# A nanobody against fructose-2,6-bisphosphatase

Our target was fructose-2,6-bisphosphatase from Rhodobacterales: MLLTPPDLYVVRHGETEWNRIGRWQGPLDSALTPRGEAQARAMGRLLAEMGVTPATHRFDVSPQGRARRTAELILNGAGEARVDDRLREIGVGAWAGRNREEIRVEAGLGPDAHFLALYEAAPGGEPFEALLARVTEYLKGLDRPTVAITHGVTSRFLRTAALGLGLDRVAEVPGGQGVIHHVAGGAHRTLDAGEPGDAA

Our starting nanobody, numbered sequentially along the chain, was: QVQLQESGGGLVQPGGSLRLSCAASGFTFAGYATRWYRQAPGEEREFVAFILSFFQATNYADSVKGRFTISRDNGKNTLYLQMNSLKPEDTAVYFCVAHVSGDGDSWGQGTQVTVSS

Co-folded model of the target and the binder:
Amino acid sequence: MLLTPPDLYVVRHGETEWNRIGRWQGPLDSALTPRGEAQARAMGRLLAEMGVTPATHRFDVSPQGRARRTAELILNGAGEARVDDRLREIGVGAWAGRNREEIRVEAGLGPDAHFLALYEAAPGGEPFEALLARVTEYLKGLDRPTVAITHGVTSRFLRTAALGLGLDRVAEVPGGQGVIHHVAGGAHRTLDAGEPGDAA
Amino acid sequence: QVQLQESGGGLVQPGGSLRLSCAASGFTFAGYATRWYRQAPGEEREFVAFILSFFQATNYADSVKGRFTISRDNGKNTLYLQMNSLKPEDTAVYFCVAHVSGDGDSWGQGTQVTVSS
Repeated sequence: MLLTPPDLYVVRHGETEWNRIGRWQGPLDSALTPRGEAQARAMGRLLAEMGVTPATHRFDVSPQGRARRTAELILNGAGEARVDDRLREIGVGAWAGRNREEIRVEAGLGPDAHFLALYEAAPGGEPFEALLARVTEYLKGLDRPTVAITHGVTSRFLRTAALGLGLDRVAEVPGGQGVIHHVAGGAHRTLDAGEPGDAA
Repeated sequence: QVQLQESGGGLVQPGGSLRLSCAASGFTFAGYATRWYRQAPGEEREFVAFILSFFQATNYADSVKGRFTISRDNGKNTLYLQMNSLKPEDTAVYFCVAHVSGDGDSWGQGTQVTVSS
């Protein structure tokens, strides 16, 4: 039995100060950088140009501040996003606030290990099965076209579930920041909103 | 309900070997990263080893590298710690640990390992 959710756009919050310096956030938060704010505005412009607005889509957002700020910039006064806790970032346990390269070395993972391996290794971190379960429950509740504003790991899991794929294929789903992912009818595409500062 | 039960501890001479087992109920090890920790009297709990499910990496504390091996048998739903070349410093209660729910880690009750002549 496969999920067949309605038309779904998924975006990751714009770049944060901790993204820029390689510090893990999880439930902790840091401000968007000027680049992160520009990314959010560019994504908002692209969605509006495509006719994706609060009149046509429900906007849902993670409770975490970086995602909510991104949603504010995307919507630009056109409406408000609904907070949904199931869109929060993967829990990272003891590694919240720590430098990524320091924890990678401590975990004994080589520089070419898949980045999700480090999330799996987090002491007290949220299990992949738990993350998949909560995004699957979120998808089962969707009853209209939706824009979900979330985080890097949660976005991958959400899109994996929306495509009807199992966890064994989560690595096939693309990442990115400042891009918009679209899942409809079992198909996935990534839309580039452009470089920060390039749009007039 | 998630439950973890360690076994295989005991008294062993320096240089000896033991294999610890951790049986799980309420979840399968195949889906989750799992770990061994230990605690000596009067000390904080100390990381010993982990094994990842999806990416199958293992790692060990420096103090046990080359002597201990973590493994699991998915058919028996059991996590193992093979401990070789045991030293008095390895004396501790050993715990297996998994994080299956959103409320925090699930810990076993522990099994005592004593390395003494």

Every structure and outcome here was computed with a structural model, and none was verified by measurement.

## CDR2 and CDR1

We began with F55H, and this mutant's predicted affinity sank far below the starting design's. The binder's Phe55 had rested against the target's His114, Leu116, Ala117 and Phe128, with its backbone hydrogen-bonded to Glu120. With histidine there, the model could not place the nanobody reliably. A smaller, more polar ring was presumably a poor match for that largely hydrophobic patch.

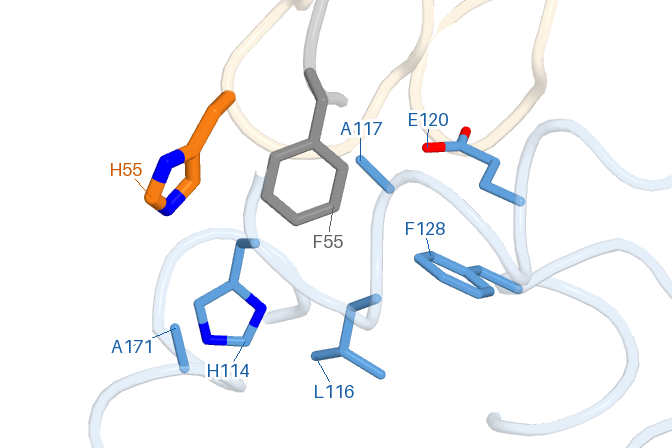
F55H beside the target's His114, Leu116, Ala117, Glu120 and Phe128, with the old side chain in gray, the new one in orange and target residues in blue. In every panel, a dashed line is a polar contact in that particular model; the text follows the consensus of the predictions, so the two can differ.

Next came R35V, and predicted binding worsened sharply. Arg35, in CDR1, had hydrogen-bonded to the target's backbone at Ala121 and Ala122 and leaned on Pro123. Valine has neither the reach nor the side-chain donors for such bonds, which may be why no trustworthy pose emerged.

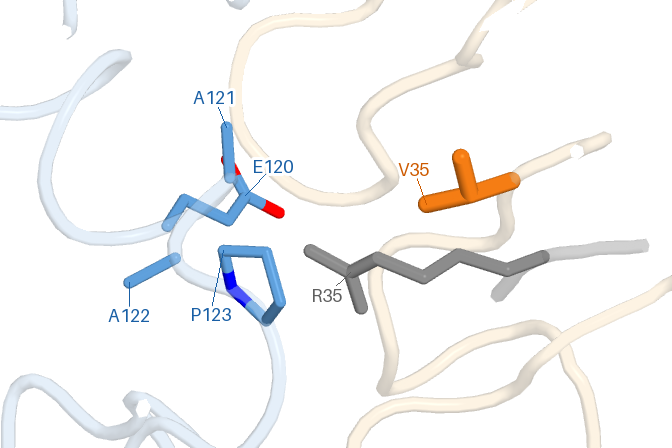
R35V with target residues Glu120, Ala121, Ala122 and Pro123.

## CDR3 and the target's Gly124 loop

Set against the running best, still the starting design, H99K was predicted to bind more strongly. The binder's His99 had hydrogen-bonded to the target's backbone at Gly124 and Gly125. Lys99 bonded to the backbone of Glu120 and Ala122 instead, while still lying along Gly124, Gly125 and Pro127. Its flexible, positively charged side chain plausibly suited the carbonyl oxygens there. We carried H99K forward.

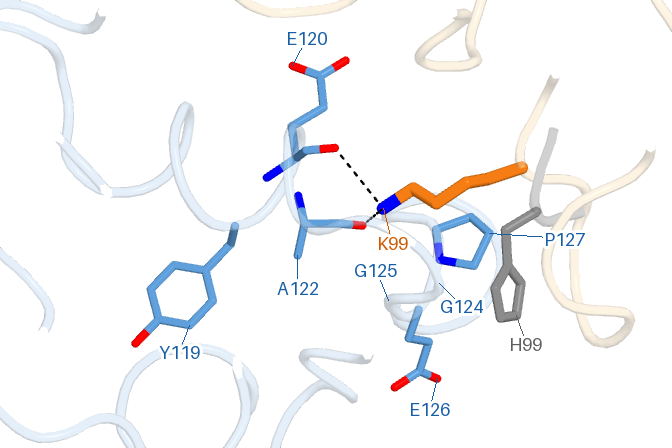
H99K among the target's Glu120, Ala122, Gly124, Gly125 and Pro127.

With D103G, modelled affinity fell below the running best. Asp103 had made no lasting contact, and the glycine only brushed the target's Gly124, Gly125 and Glu126. Meanwhile, the binder's Lys99 lost its packing against Gly124, so the cost may have come indirectly, through the shape of CDR3.

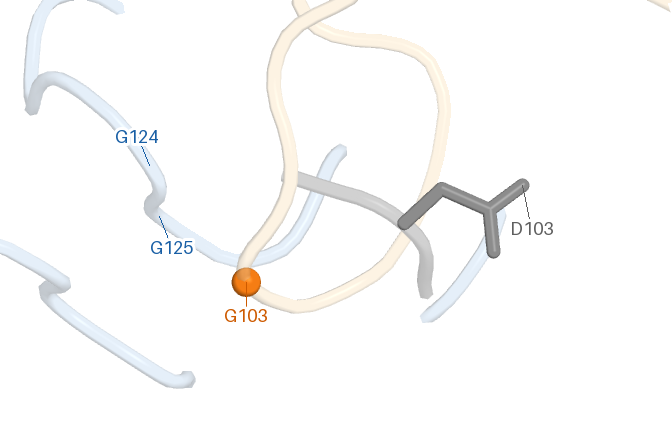
D103G near the target's Gly124 and Gly125, with the old binder laid onto the new pose.

Then we had S101A, and computed binding worsened. Serine and alanine alike just grazed the target's Pro127, which told us little. Again, though, the binder's Lys99 stopped packing against Gly124. We kept neither of these CDR3 swaps.

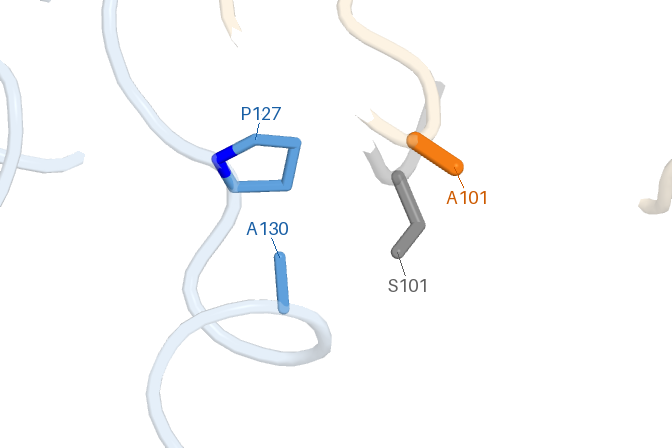
S101A with the target's Pro127 and Ala130.

## CDR1 and CDR2 around the target's Glu129 and Ala121

Compared with the running best, G31S/T34M/S101A came out stronger in the prediction. Gly31 had hardly met the target's Glu129, whereas Ser31 packed against it and formed a hydrogen bond, as a hydroxyl readily does with a carboxylate. Position 34 had no steady contact before or after, Ala101 still skimmed Pro127, and the binder's Arg35 lost its packing on Pro123.

The serine's bond was a tempting explanation, but these swaps came together, so we could not credit any one of them. All three went forward, including the S101A that had scored worse alone.

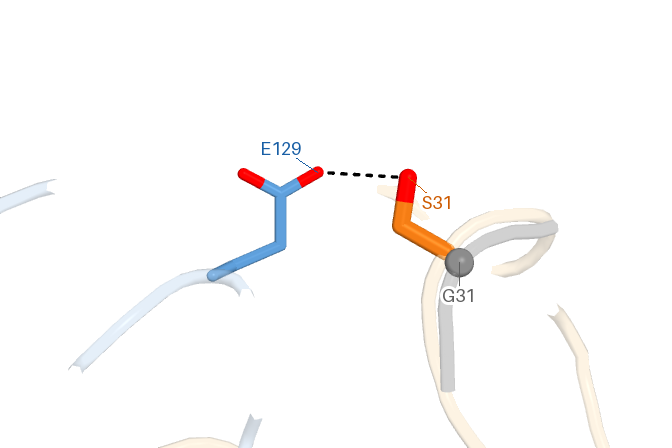
G31S beside the target's Glu129.

The S31Y/F54I/V100I mutant's expected affinity dropped below the running best. Tyr31 gave up the serine's hydrogen bond to the target's Glu129 and lay against Leu167 instead. Ile54 kept the phenylalanine's backbone bond to Glu120 and its packing on Glu120, Phe128 and Leu167, while Ile100, like the valine, scarcely reached Pro127. The lost bond may have mattered, but no swap was isolated, and we kept none.

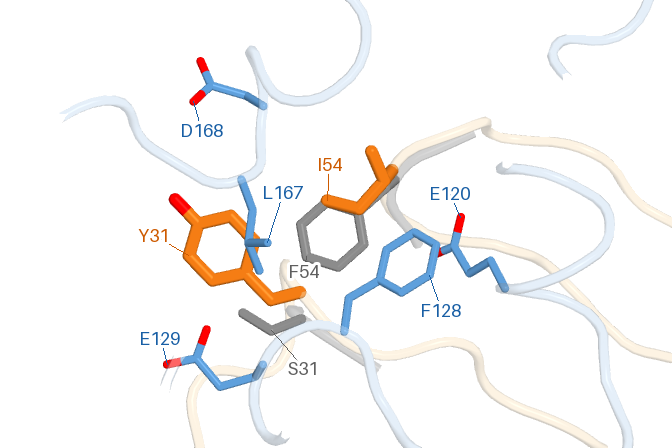
F54I and S31Y with the target's Glu120, Phe128, Glu129, Leu167 and Asp168.

That brought us to F50M, where predicted binding improved. The binder's Phe50 had touched the target's Ala107 and Ala121, and Met50 touched only Ala121. Elsewhere, the binder's Phe54 gained packing against Asp168, Asn59 against Gly108, and Lys99 against Pro123. In exchange, Ser31 and Tyr32 stopped packing on the target's Glu129, and Phe54 on Glu120. Perhaps a flexible side chain in place of a rigid ring let the whole surface settle more comfortably. F50M joined the running best.

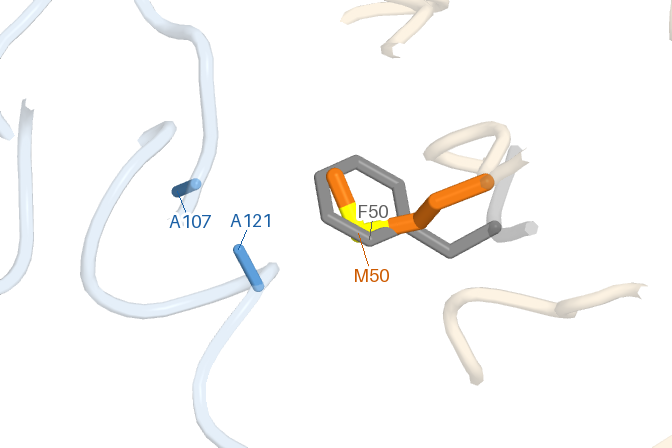
F50M with the target's Ala107 and Ala121.

## The tip of CDR3 and the face of CDR2

D103G came up again, and against this running best it was modelled as stronger. Neither aspartate nor glycine held a steady contact with the target, so the contacts did not explain the gain. Notice that the same swap had been unfavorable before G31S/T34M/S101A and F50M were present, which suggested that its effect depended on the rest of the binder. This time we kept it.

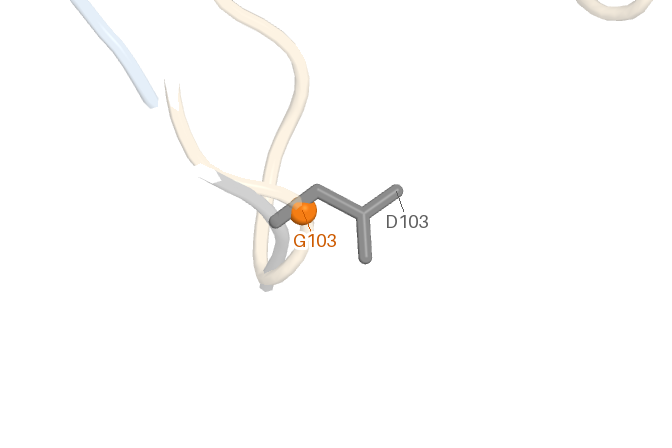
D103G, with no target residue close enough to be drawn.

For G102D, computed affinity fell far below the running best. The binder's Gly102 had only grazed the target's Gly124. Asp102 pressed against Glu126, bringing negative charges together, and the backbone-to-backbone hydrogen bond that by now joined the binder's Lys99 to Gly124 disappeared. Repulsion and a disturbed loop probably both contributed.

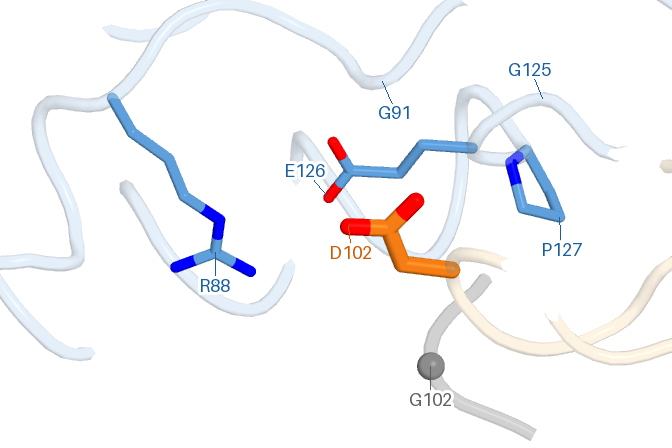
G102D near the target's Arg88, Gly91, Gly125, Glu126 and Pro127, with the old binder laid onto the new pose.

Turning to L52P, we saw predicted binding worsen greatly. The binder's Leu52 had nestled against Ala117, Glu120 and Ala121 on a target helix, and with proline the model found no convincing arrangement. Proline offers less hydrophobic reach and constrains the backbone. It may have distorted the adjoining binder residues 53 to 55, whose backbone bonded to the target's Glu120.

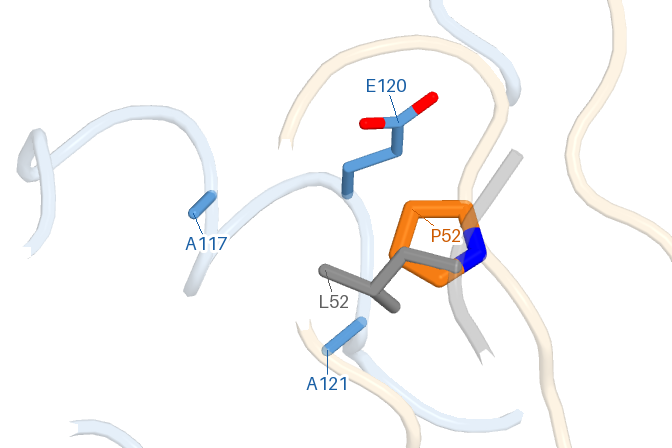
L52P with the target's Ala117, Glu120 and Ala121.

Next to the running best, F54T was weaker in the model. The binder's Phe54 had by now spread across the target's Phe128, Leu167, Asp168 and Val170. Thr54 kept the backbone bond to Glu120 but, of that patch, reached only Phe128. The binder's Leu52 picked up a contact with Leu109, apparently too little to replace the lost hydrophobic cover.

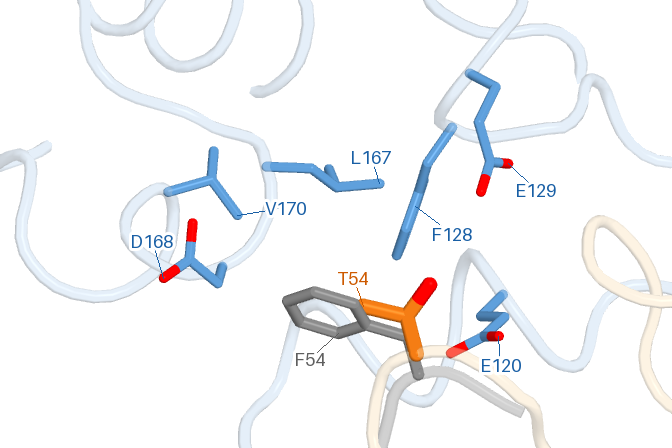
F54T with the target's Glu120, Phe128, Leu167, Asp168 and Val170.

The G102L mutant's predicted affinity slipped below the running best. Where glycine had brushed the target's Gly124, leucine reached over to Gly93 and Ala94, while the binder's Asn59 lost its hydrogen bond to the backbone of Glu106. Since both an acidic and a hydrophobic side chain had fared worse here, we inferred that glycine's small size or flexibility mattered, with negative charge perhaps an added penalty.

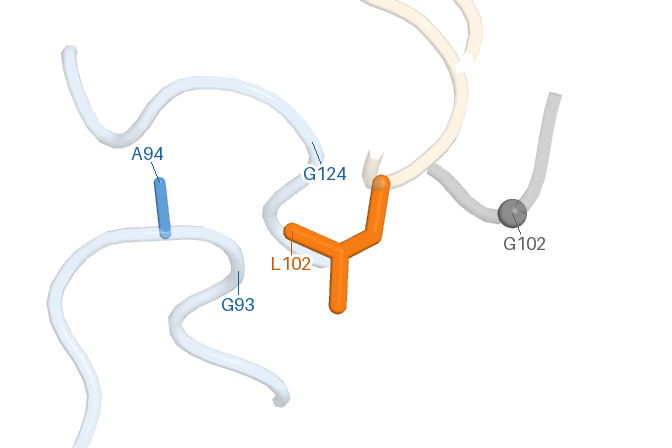
G102L with the target's Gly93, Ala94 and Gly124, the old binder laid onto the new pose.

## Across the three CDRs

We then looked at R35G, and modelled binding worsened sharply. The arginine's hydrogen bond to the backbone of the target's Ala121 vanished, glycine held no contact, and the nanobody shifted. The binder's Ser31 and Tyr32 regained packing on Glu129, and Lys99 bonded to the backbone of Ala122. But Lys99 lost its packing on Pro123 and its backbone bond with Gly124, and Asn59 lost its bond to Glu106. Taken with the valine result, this suggested that Arg35 anchored the pose.

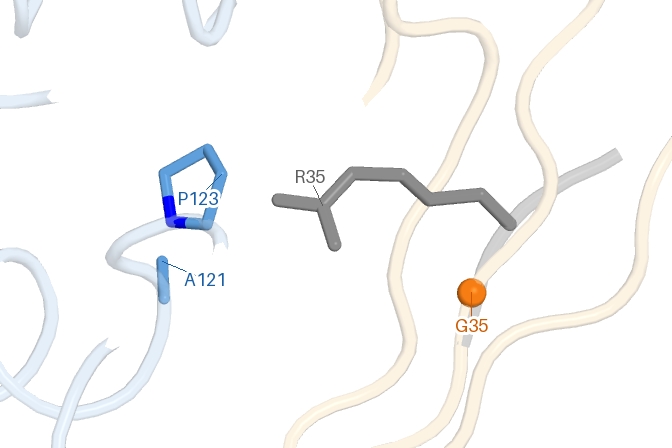
R35G with the target's Ala121 and Pro123.

Against the running best, A30S/F54T/G102D was predicted to be far weaker. Ser30 lost the alanine's faint touch on the target's Glu129, and Thr54 again let go of Leu167, Asp168 and Val170. Asp102 only skirted Gly91, Gly124, Gly125 and Glu126, yet the backbone bond between the binder's Lys99 and Gly124 was again missing. The binder's Phe55 gained a contact with Ala171. F54T and G102D had each been unfavorable alone, so the result fitted, though it left the effect of A30S unknown.

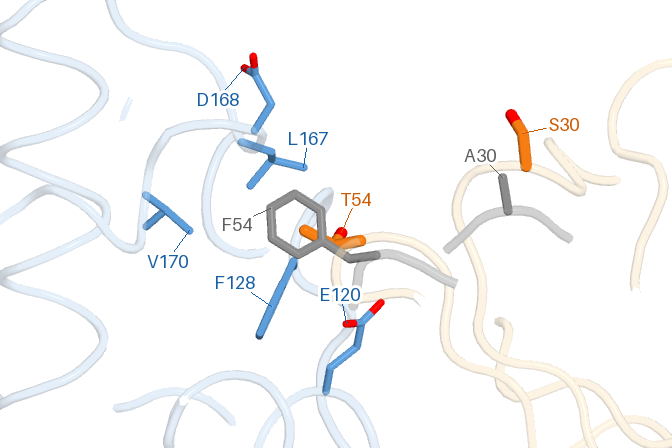
F54T and A30S with the target's Glu120, Phe128, Leu167, Asp168 and Val170.

With L52F, expected affinity sank far below the running best. Leucine had fitted against the target's Ala117, Glu120 and Ala121, but phenylalanine left the model without a dependable pose. As proline had done the same, this spot seemed to need leucine's particular size and shape, and hydrophobicity alone was probably not enough.

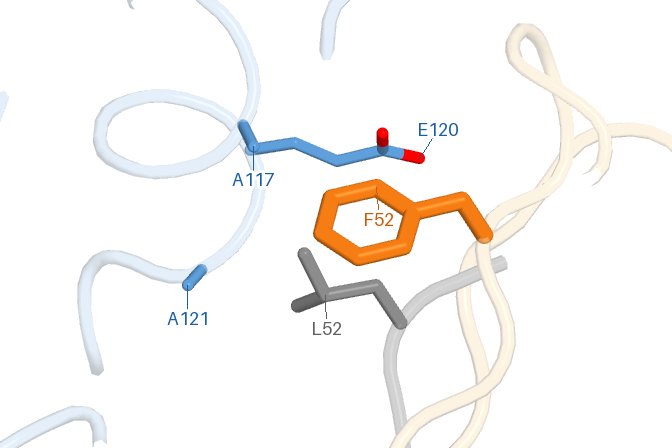
L52F with the target's Ala117, Glu120 and Ala121.

## The interface as a whole

Our best design carried G31S/T34M/F50M/H99K/S101A/D103G. It was predicted to bind far better than the start, with a confidently modelled interface.

Its sequence was: QVQLQESGGGLVQPGGSLRLSCAASGFTFASYAMRWYRQAPGEEREFVAMILSFFQATNYADSVKGRFTISRDNGKNTLYLQMNSLKPEDTAVYFCVAKVAGGGDSWGQGTQVTVSS

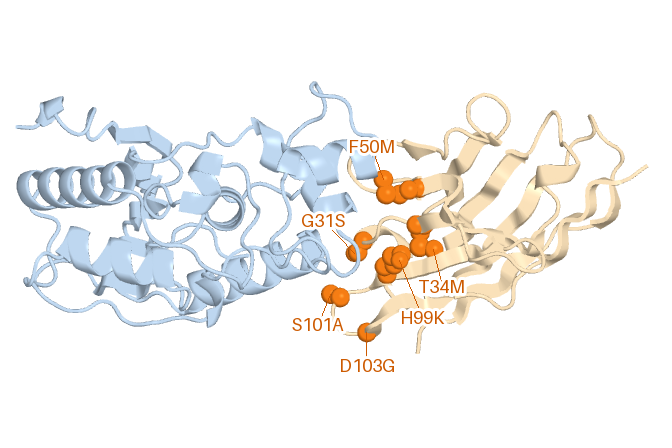
The whole final complex, with the target in pale blue, the binder in pale orange and the side chains that differ from the start as orange spheres.

So what did this target want? The predictions favored a hydrophobic CDR2, with Leu52 against the target's Ala117 and Ala121, a large side chain like Phe54 across Phe128, Leu167 and Val170, and Phe55 over Leu116, Ala117 and Phe128. Beside the target's Ala121, they preferred flexible Met50 to an aromatic ring.

Around that core, they favored hydrogen bonds. The backbone of binder residues 53 to 55 held the target's Glu120, long Arg35 reached the backbone of Ala121, and Asn59 met that of Glu106 and Ala107. Lysine was preferred at binder position 99, where it ended up packed on the target's Pro123 and bonded backbone to backbone with Gly124. Ser31 supplied a bond to the target's Glu129, though its benefit was never isolated, and the value of Ala101 and Gly103 seemed to depend on context.

The predictions argued against shortening Arg35, putting proline or phenylalanine at binder position 52, and placing smaller, more polar residues at 54 or 55. They also favored leaving Gly102 alone, and especially keeping an acid there away from the target's Glu126.